Client: The target is cytidine deaminase from Thermaceae, possibly just one domain of it: MPETPQDVLELLQTLLQRAYAPYSRYSVAAVVRSKSGRLYGGVNVENAAYPLSRCAEQSAVLQMVSAGEREIAEVWVMSRGQRPATPCGGCRQVLIEFAPPSLPVHCLSSEGTALHITLGELLPYSFTRSYLEED

The starting binder is a nanobody, numbered sequentially rather than by an antibody scheme: QVKLQESGGGLVQPGGSLRLSCASSVPISILLVNGWYRQAPGKQRELVAGIDDYDITNYADSVKGRFTISRDDAKNTVFLQMNSLTTEDTAVYYCNAIFLEEGAYNIYWGQGTQVTVSS

In silico complex, binder last:
């Protein structure tokens, strides 16, 4: 069973306090490790116009890409509460743009429960690039 | 590059006290989080105490009420005051820091200081 590094857990818990979720009160933090080993973080940022809200995973990926990196090696997502939330469908799509299906995705709750899964296991029911190419 | 150096470890009898220091090569006011971790022989490294840039602290259950983390910006140092020590507190103690640099979070570790609690 994969163990989350203690320093990543500390970073996730710190970021979780900074999420902007005034409408849902559902805070999420994410950390991506790039292929080079650097850590990028993000939190969900809600908008009163809900379609403009951004998930924590996308926020972390935007930081990574802005820093000049385009390859994800590992992802952690922490949600406040008792049950880990998996990335939503849009966030899964953001991740697959920069990662293979073998990408480890660690879904954690702030209260210590965990789900460890690959991106490919999350995507069997999601839109993919190959679907577009097969029109 | 952030460098961290721990000091203040040593041999102490049960019930005694020690104060660990973690000196930083950069101002501690710019660090996001400072933490103290420990690792006993044959065990995994565990968080003992943390303090963030808003002075919010957290502690492992095993040390609550006995240990206190604090920061001194003027001395550029993070402290861990350890009271009512028991043999279960014997470990190498490491400080760390998390710092946001050029869009990425970097995590820095000190070299560790040995604390031995024995009668």
């Amino acid at each position: 069973m994969p163990e989350t590094p203690q320093d990543v857990l500390e970073l996730l818990q710190t970021l979780l306090q900074r999420a902007y979720a005034p409408y849902s009160r559902y805070s999420v933090a994410a950390v991506v490790r790039s292929k080079s080993g650097r850590l990028y973080g993000g939190v969900n940022v809600e908008n009163a116009a809900y379609p403009l809200s951004r998930c924590a995973e996308q926020s972390a990926v935007l930081q990574m890409v802005s820093a000049g990196e385009r390859e994800i090696a590992e992802v952690w997502v922490m949600s406040r509460g008792q049950r880990p939330a998996t990335p939503c469908g849009g966030c899964r799509q953001v991740l697959i743009e920069f990662a293979p299906p073998s990408l480890p995705v660690h879904c954690l709750s702030s209260e210590g429960t965990a789900l460890h899964i690959t991106l490919g296991e999350l995507l069997p029911y999601s839109f993919t690039r190959s679907y577009l190419e097969e029109d | 590059q952030v460098k961290l150096q721990e000091s203040g470890g040593g041999l102490v009898q049960p019930g005694g006290s020690l104060r660990l220091s973690c000196a930083s090569s950069v101002p501690i006011s710019i660090l996001l989080v400072n933490g103290w971790y420990r690792q006993a022989p044959g065990k995994q490294r565990e968080l003992v105490a943390g303090i963030d840039d808003y002075d919010i602290t957290n502690y492992a259950d095993s040390v609550k009420g006995r240990f206190t983390i604090s920061r001194d910006d003027a001395k550029n140092t993070v402290f861990l005051q350890m009271n009512s020590l028991t043999t279960e507190d014997t470990a190498v103690y490491y400080c760390n820091a998390i710092f946001l640099e050029e869009g990425a979070y970097n995590i820095y570790w000190g070299q560790g200081t040995q604390v031995t609690v024995s009668s």

Where is the site?

Consultant: It spans the target's helical residues Q6, D7, E10, L11, T14, L15, R18, Q63 and A67, and strand residues R38, L39, Y40 and G41. Every structure and outcome here is a computer prediction, with no laboratory measurement behind it. The starting nanobody has no reliably modelled placement.

Client: In the model, does the binder change G103→S in CDR3 tighten or loosen the complex?

Consultant: Neither; the modelled complex is about the same. Neither version docks convincingly, so there are no contacts to interpret. G103 stays.

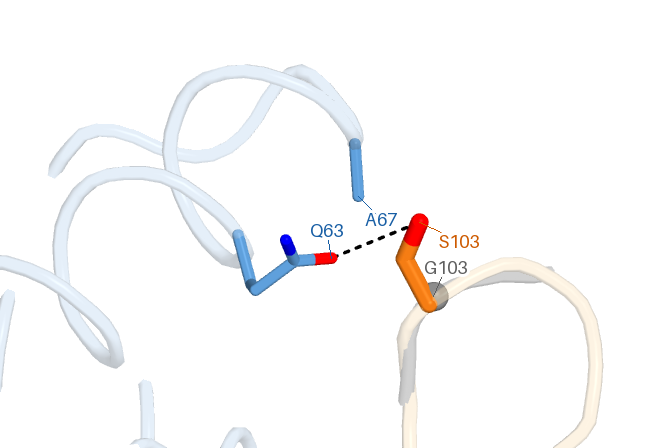
G103→S near target Q63 and A67, with the old side chain gray, the new one orange and target residues blue. In every panel, a dashed line is a polar contact in that particular model; the text follows the consensus of the predictions, so the two can differ.

Client: Suppose someone swaps in N96→K in CDR3. Is that an upgrade for binding?

Consultant: No, a predicted downgrade. The placement remains uncertain, so contacts cannot say why. N96 stays.

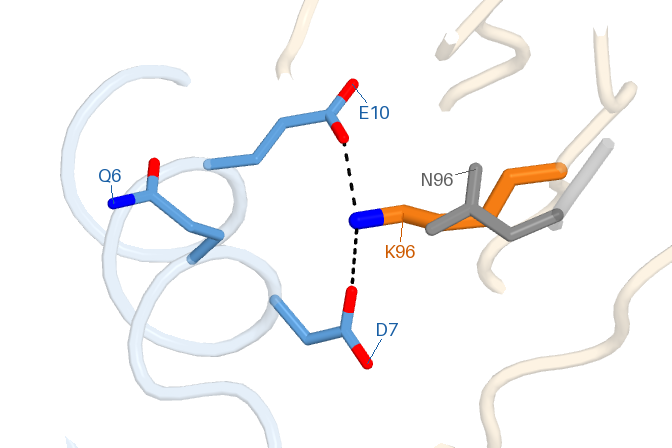
N96→K with target Q6, D7 and E10.

Client: Does the L100→Q variant, also in CDR3, lose affinity?

Consultant: No, it gains predicted affinity and becomes the running best. A pose now emerges, with Q100 grazing target Q63. A polar side chain may suit this spot better than leucine, though so faint a contact explains little.

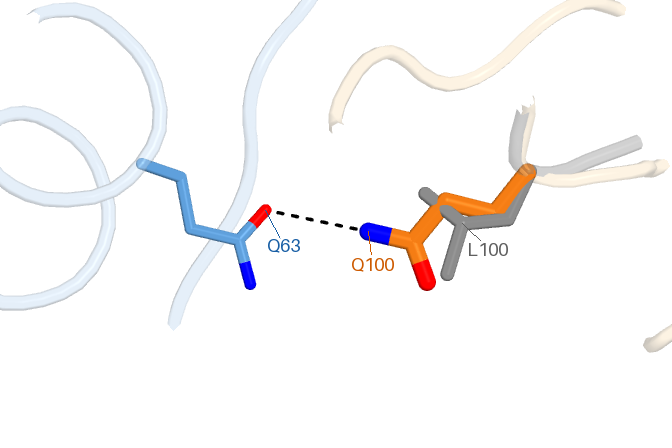
L100→Q with target Q63.

Client: Does Y54→R in CDR2 tighten or loosen the complex?

Consultant: It tightens the modelled complex, and is kept. The tyrosine brushes target R18, while the arginine has no lasting contact, so the contacts leave this gain unexplained.

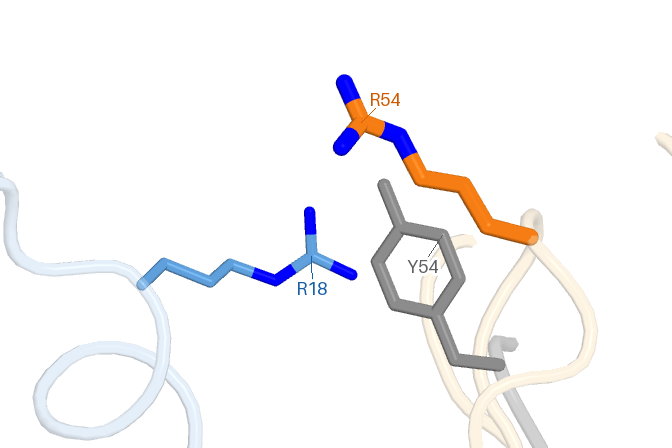
Y54→R with target R18.

Client: Would E102→N in CDR3 be an upgrade?

Consultant: No, the prediction is more of a wash. E102 has a backbone hydrogen bond to target R38, whereas N102 only skims target Y40 and A67. That bond seems to matter little, and E102 stays.

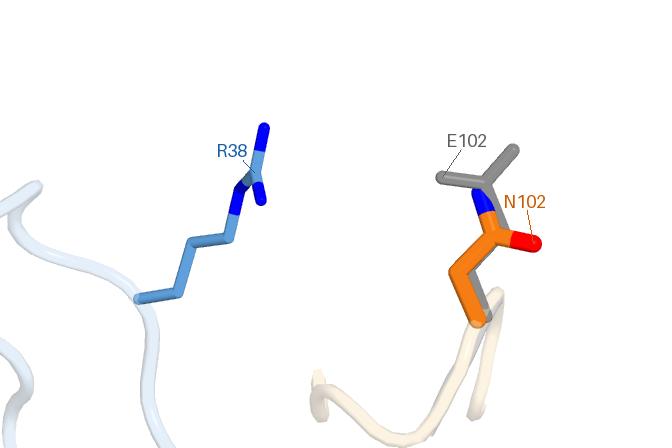
E102→N with target R38.

Client: Does a variant with L32→F and V33→L in CDR1, plus N58→K in CDR2, lose affinity?

Consultant: No, predicted affinity rises, making this the running best. L32 rests on target R18 alone, while the larger F32 covers L11, T14 and R18. Binder position 33 moves from target T14 to E10, and position 58 trades a faint touch on target Q17 for a salt bridge with E10.

Elsewhere, binder L47 takes over from Y37 against E10, and binder I107 meets target L39. Broader packing and charge pairing could both help, but no single change can take the credit.

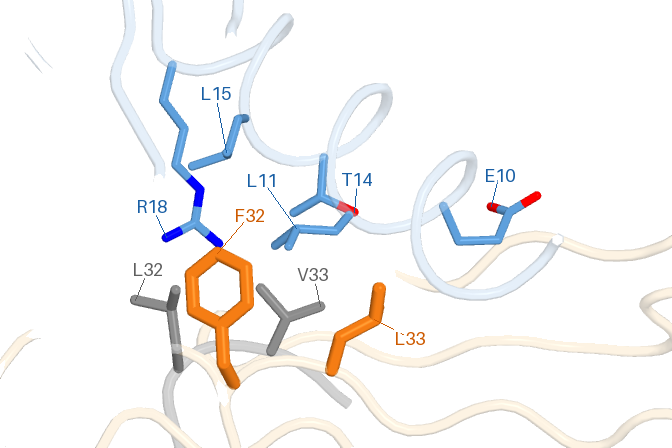
L32→F and V33→L with target E10, L11, T14, L15 and R18.

Client: Does Y105→A in CDR3 tighten or loosen the complex?

Consultant: It loosens the modelled complex greatly. The tyrosine lies against target L11, L39, Y40 and G41, and its backbone hydrogen bonds to that of L39. Alanine keeps the bond and the L39 contact but loses the rest, suggesting that the ring supplies much of the grip. Y105 stays.

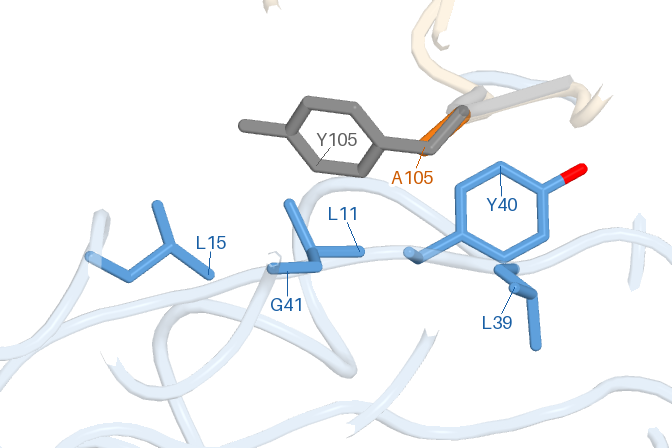
Y105→A with target L11, L15, L39, Y40 and G41.

Client: Suppose D53→I goes into CDR2. Is that an upgrade?

Consultant: No, a large predicted downgrade. The aspartate forms a salt bridge with target R18, which isoleucine hardly reaches. Leaving that positive charge less well paired probably explains the drop, and D53 stays.

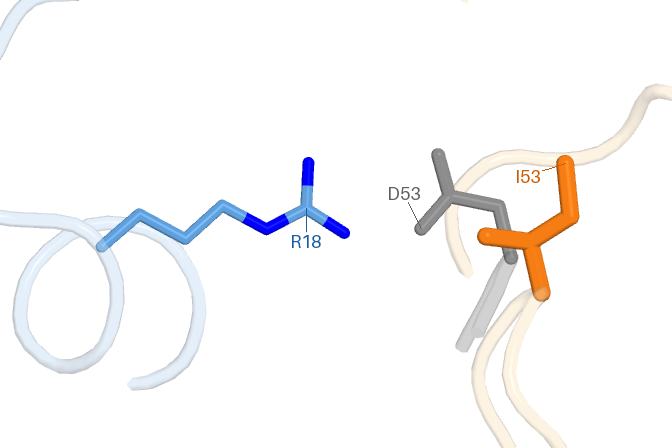
D53→I with target R18.

Client: Does the L33→I variant lose affinity?

Consultant: No, predicted affinity is preserved. Isoleucine keeps leucine's contact with target E10 and adds T14. Binder K58 also nestles against E10 and hydrogen bonds to target Q13, while binder L47 leaves E10. These shifts appear to balance out, so L33 stays.

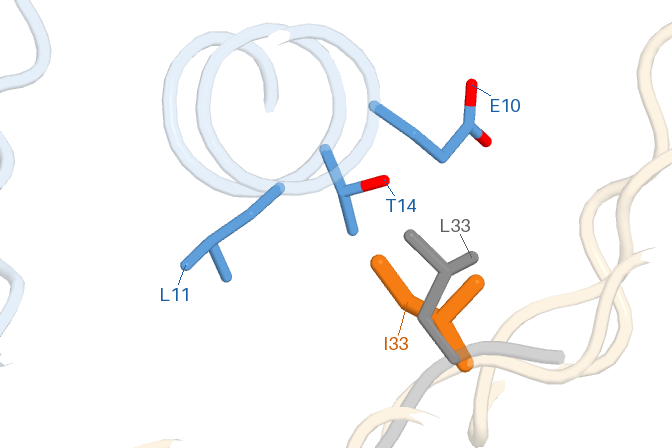
L33→I with target E10, L11 and T14.

Client: Does Y105→I tighten or loosen the complex?

Consultant: It loosens the modelled complex, though less than alanine does. Isoleucine retains the backbone bond and the packing on target L11, L39 and Y40, but misses G41. Hydrophobic bulk seems to replace part of what the longer, flat ring provides. The tyrosine stays.

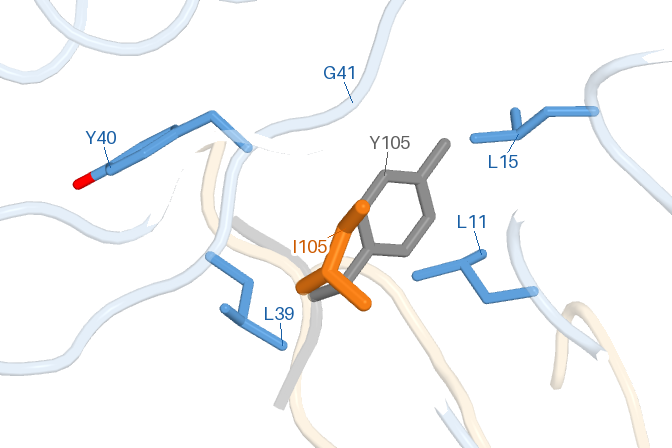
Y105→I with target L11, L15, L39, Y40 and G41.

Client: Would I107→S in CDR3 be an upgrade?

Consultant: Yes, a predicted upgrade, and the new running best. Isoleucine presses against target D7 and L39. Serine gives up L39 but hydrogen bonds to D7, whose carboxylate probably prefers a hydroxyl to a hydrocarbon neighbour.

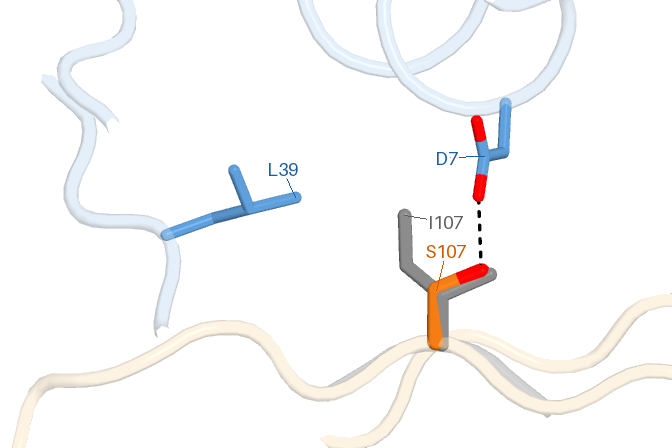
I107→S with target D7 and L39.

Client: Does the D53→L variant lose affinity?

Consultant: Yes, a great deal of predicted affinity is lost. Leucine gives up the salt bridge to target R18 and holds no other contact. Binder D52 also loses its bridge to R18, R54 comes away from R18, and R45 loses a backbone hydrogen bond to target Q6. D53 seems to steady more than its own contact, and it stays.

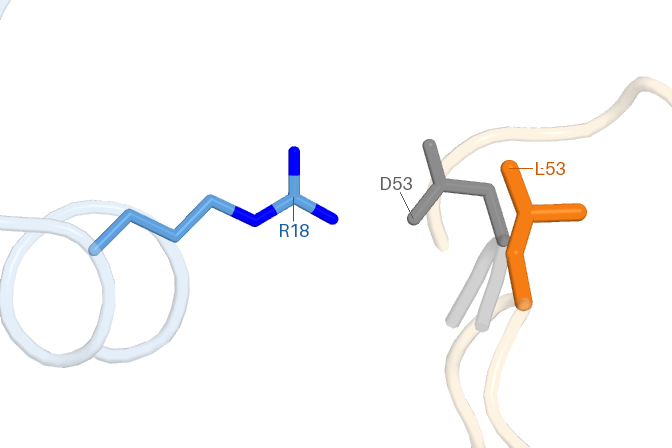
D53→L with target R18.

Client: On the current running best, does E102→N tighten or loosen the complex?

Consultant: Neither; the modelled complex is again essentially unchanged. Here glutamate just brushes target R38 and A67, and asparagine only A67. The position looks peripheral, and E102 stays.

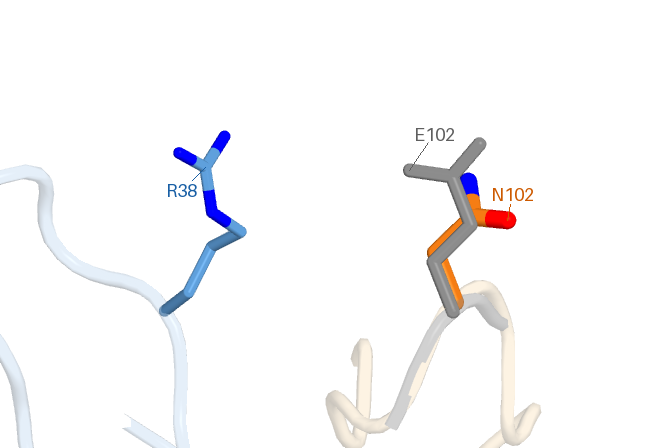
E102→N on the updated binder, with target R38.

Client: Suppose someone swaps in I56→T in CDR2. Is that an upgrade?

Consultant: No, it is predicted to make little difference. Neither side chain stays in touch with the target, which likely explains the indifference. I56 remains.

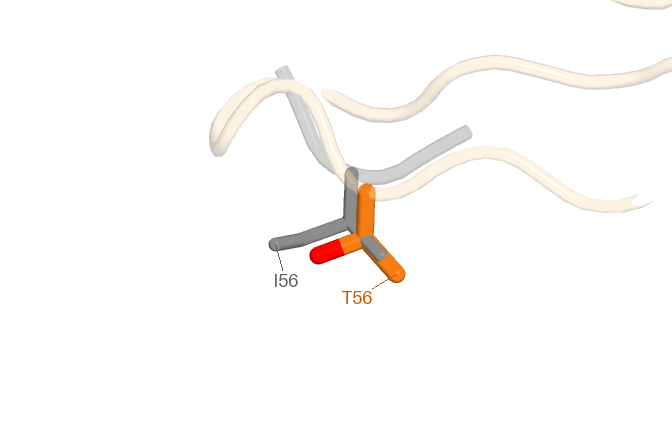
I56→T, with no target residue close enough to draw.

Client: Does a variant with R54→F in CDR2, plus E102→R and A104→P in CDR3, lose affinity?

Consultant: Yes, predicted affinity falls, and none of these is kept. R54 by now leans on target R18 despite their like charges, and phenylalanine keeps the packing without the charge. R102 loses glutamate's light contacts, while P104 sits on target R38 and Y40 as alanine does. Proline may strain the loop, or R102 may be repelled by R38, but the contacts identify no culprit.

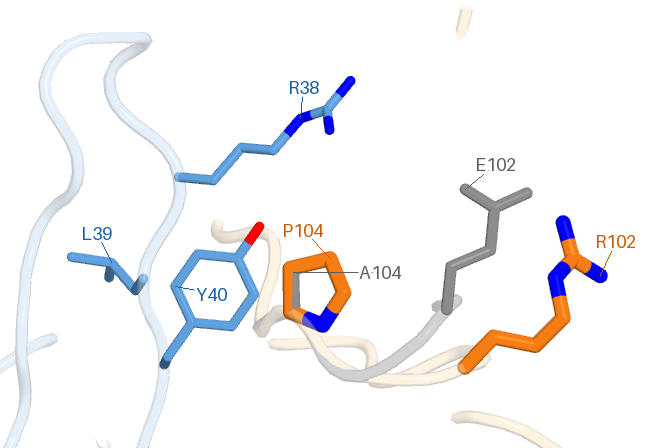
A104→P and E102→R with target R38, L39 and Y40.

Client: Do R54→K, G103→F and Y105→R together tighten or loosen the complex?

Consultant: They loosen the modelled complex greatly, and are all discarded. The pose shifts, and no new side chain holds on to the target. Gone are R54's packing on target R18, G103's light touches on target L39, Y40 and Q63, and all of Y105's contacts. Losing the tyrosine is a plausible cause, given the other changes there, but this variant cannot isolate it.

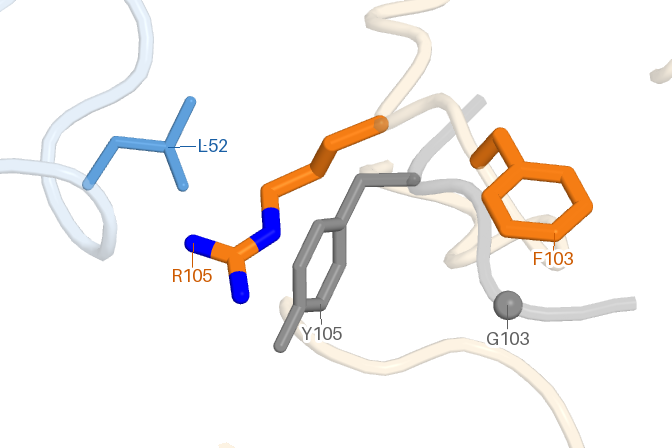
Y105→R and G103→F with target L52, the old binder laid onto the new pose.

Client: Which design comes out best overall?

Consultant: The one carrying L32→F, V33→L, Y54→R, N58→K, L100→Q and I107→S. It has a confidently modelled interface and is predicted to bind far better than the start: QVKLQESGGGLVQPGGSLRLSCASSVPISILFLNGWYRQAPGKQRELVAGIDDRDITKYADSVKGRFTISRDDAKNTVFLQMNSLTTEDTAVYYCNAIFQEEGAYNSYWGQGTQVTVSS

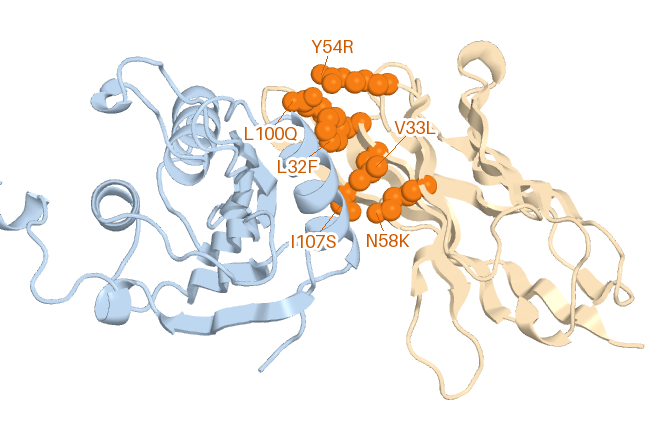
The whole final complex, with the target pale blue, the binder pale orange and side chains that differ from the start as orange spheres.

Client: So what does this target want from a binder?

Consultant: The predictions most clearly favor a large aromatic side chain at binder position 105, spanning target L11, L39, Y40 and G41, and an acid at binder position 53, joining D52 in pairing with target R18. They also favor a small hydrogen bond donor at 107, facing target D7.

Along the target helix, they favor phenylalanine at 32, leucine or isoleucine at 33, and lysine at 58 opposite target E10, though the benefit is shown only for the group. Binder Y37 and R45 on target Q6, L47 on E10, I98 and W109 on D7, and E101 and A104 at R38 complete the modelled interface, without being tested individually. Q100 and R54 help for unclear reasons, while positions 56 and 102 tolerate the polar swaps tried alone.

The predictions argue against shrinking Y105 or replacing D53 with a hydrophobic residue and, less clearly, against lysine at 96.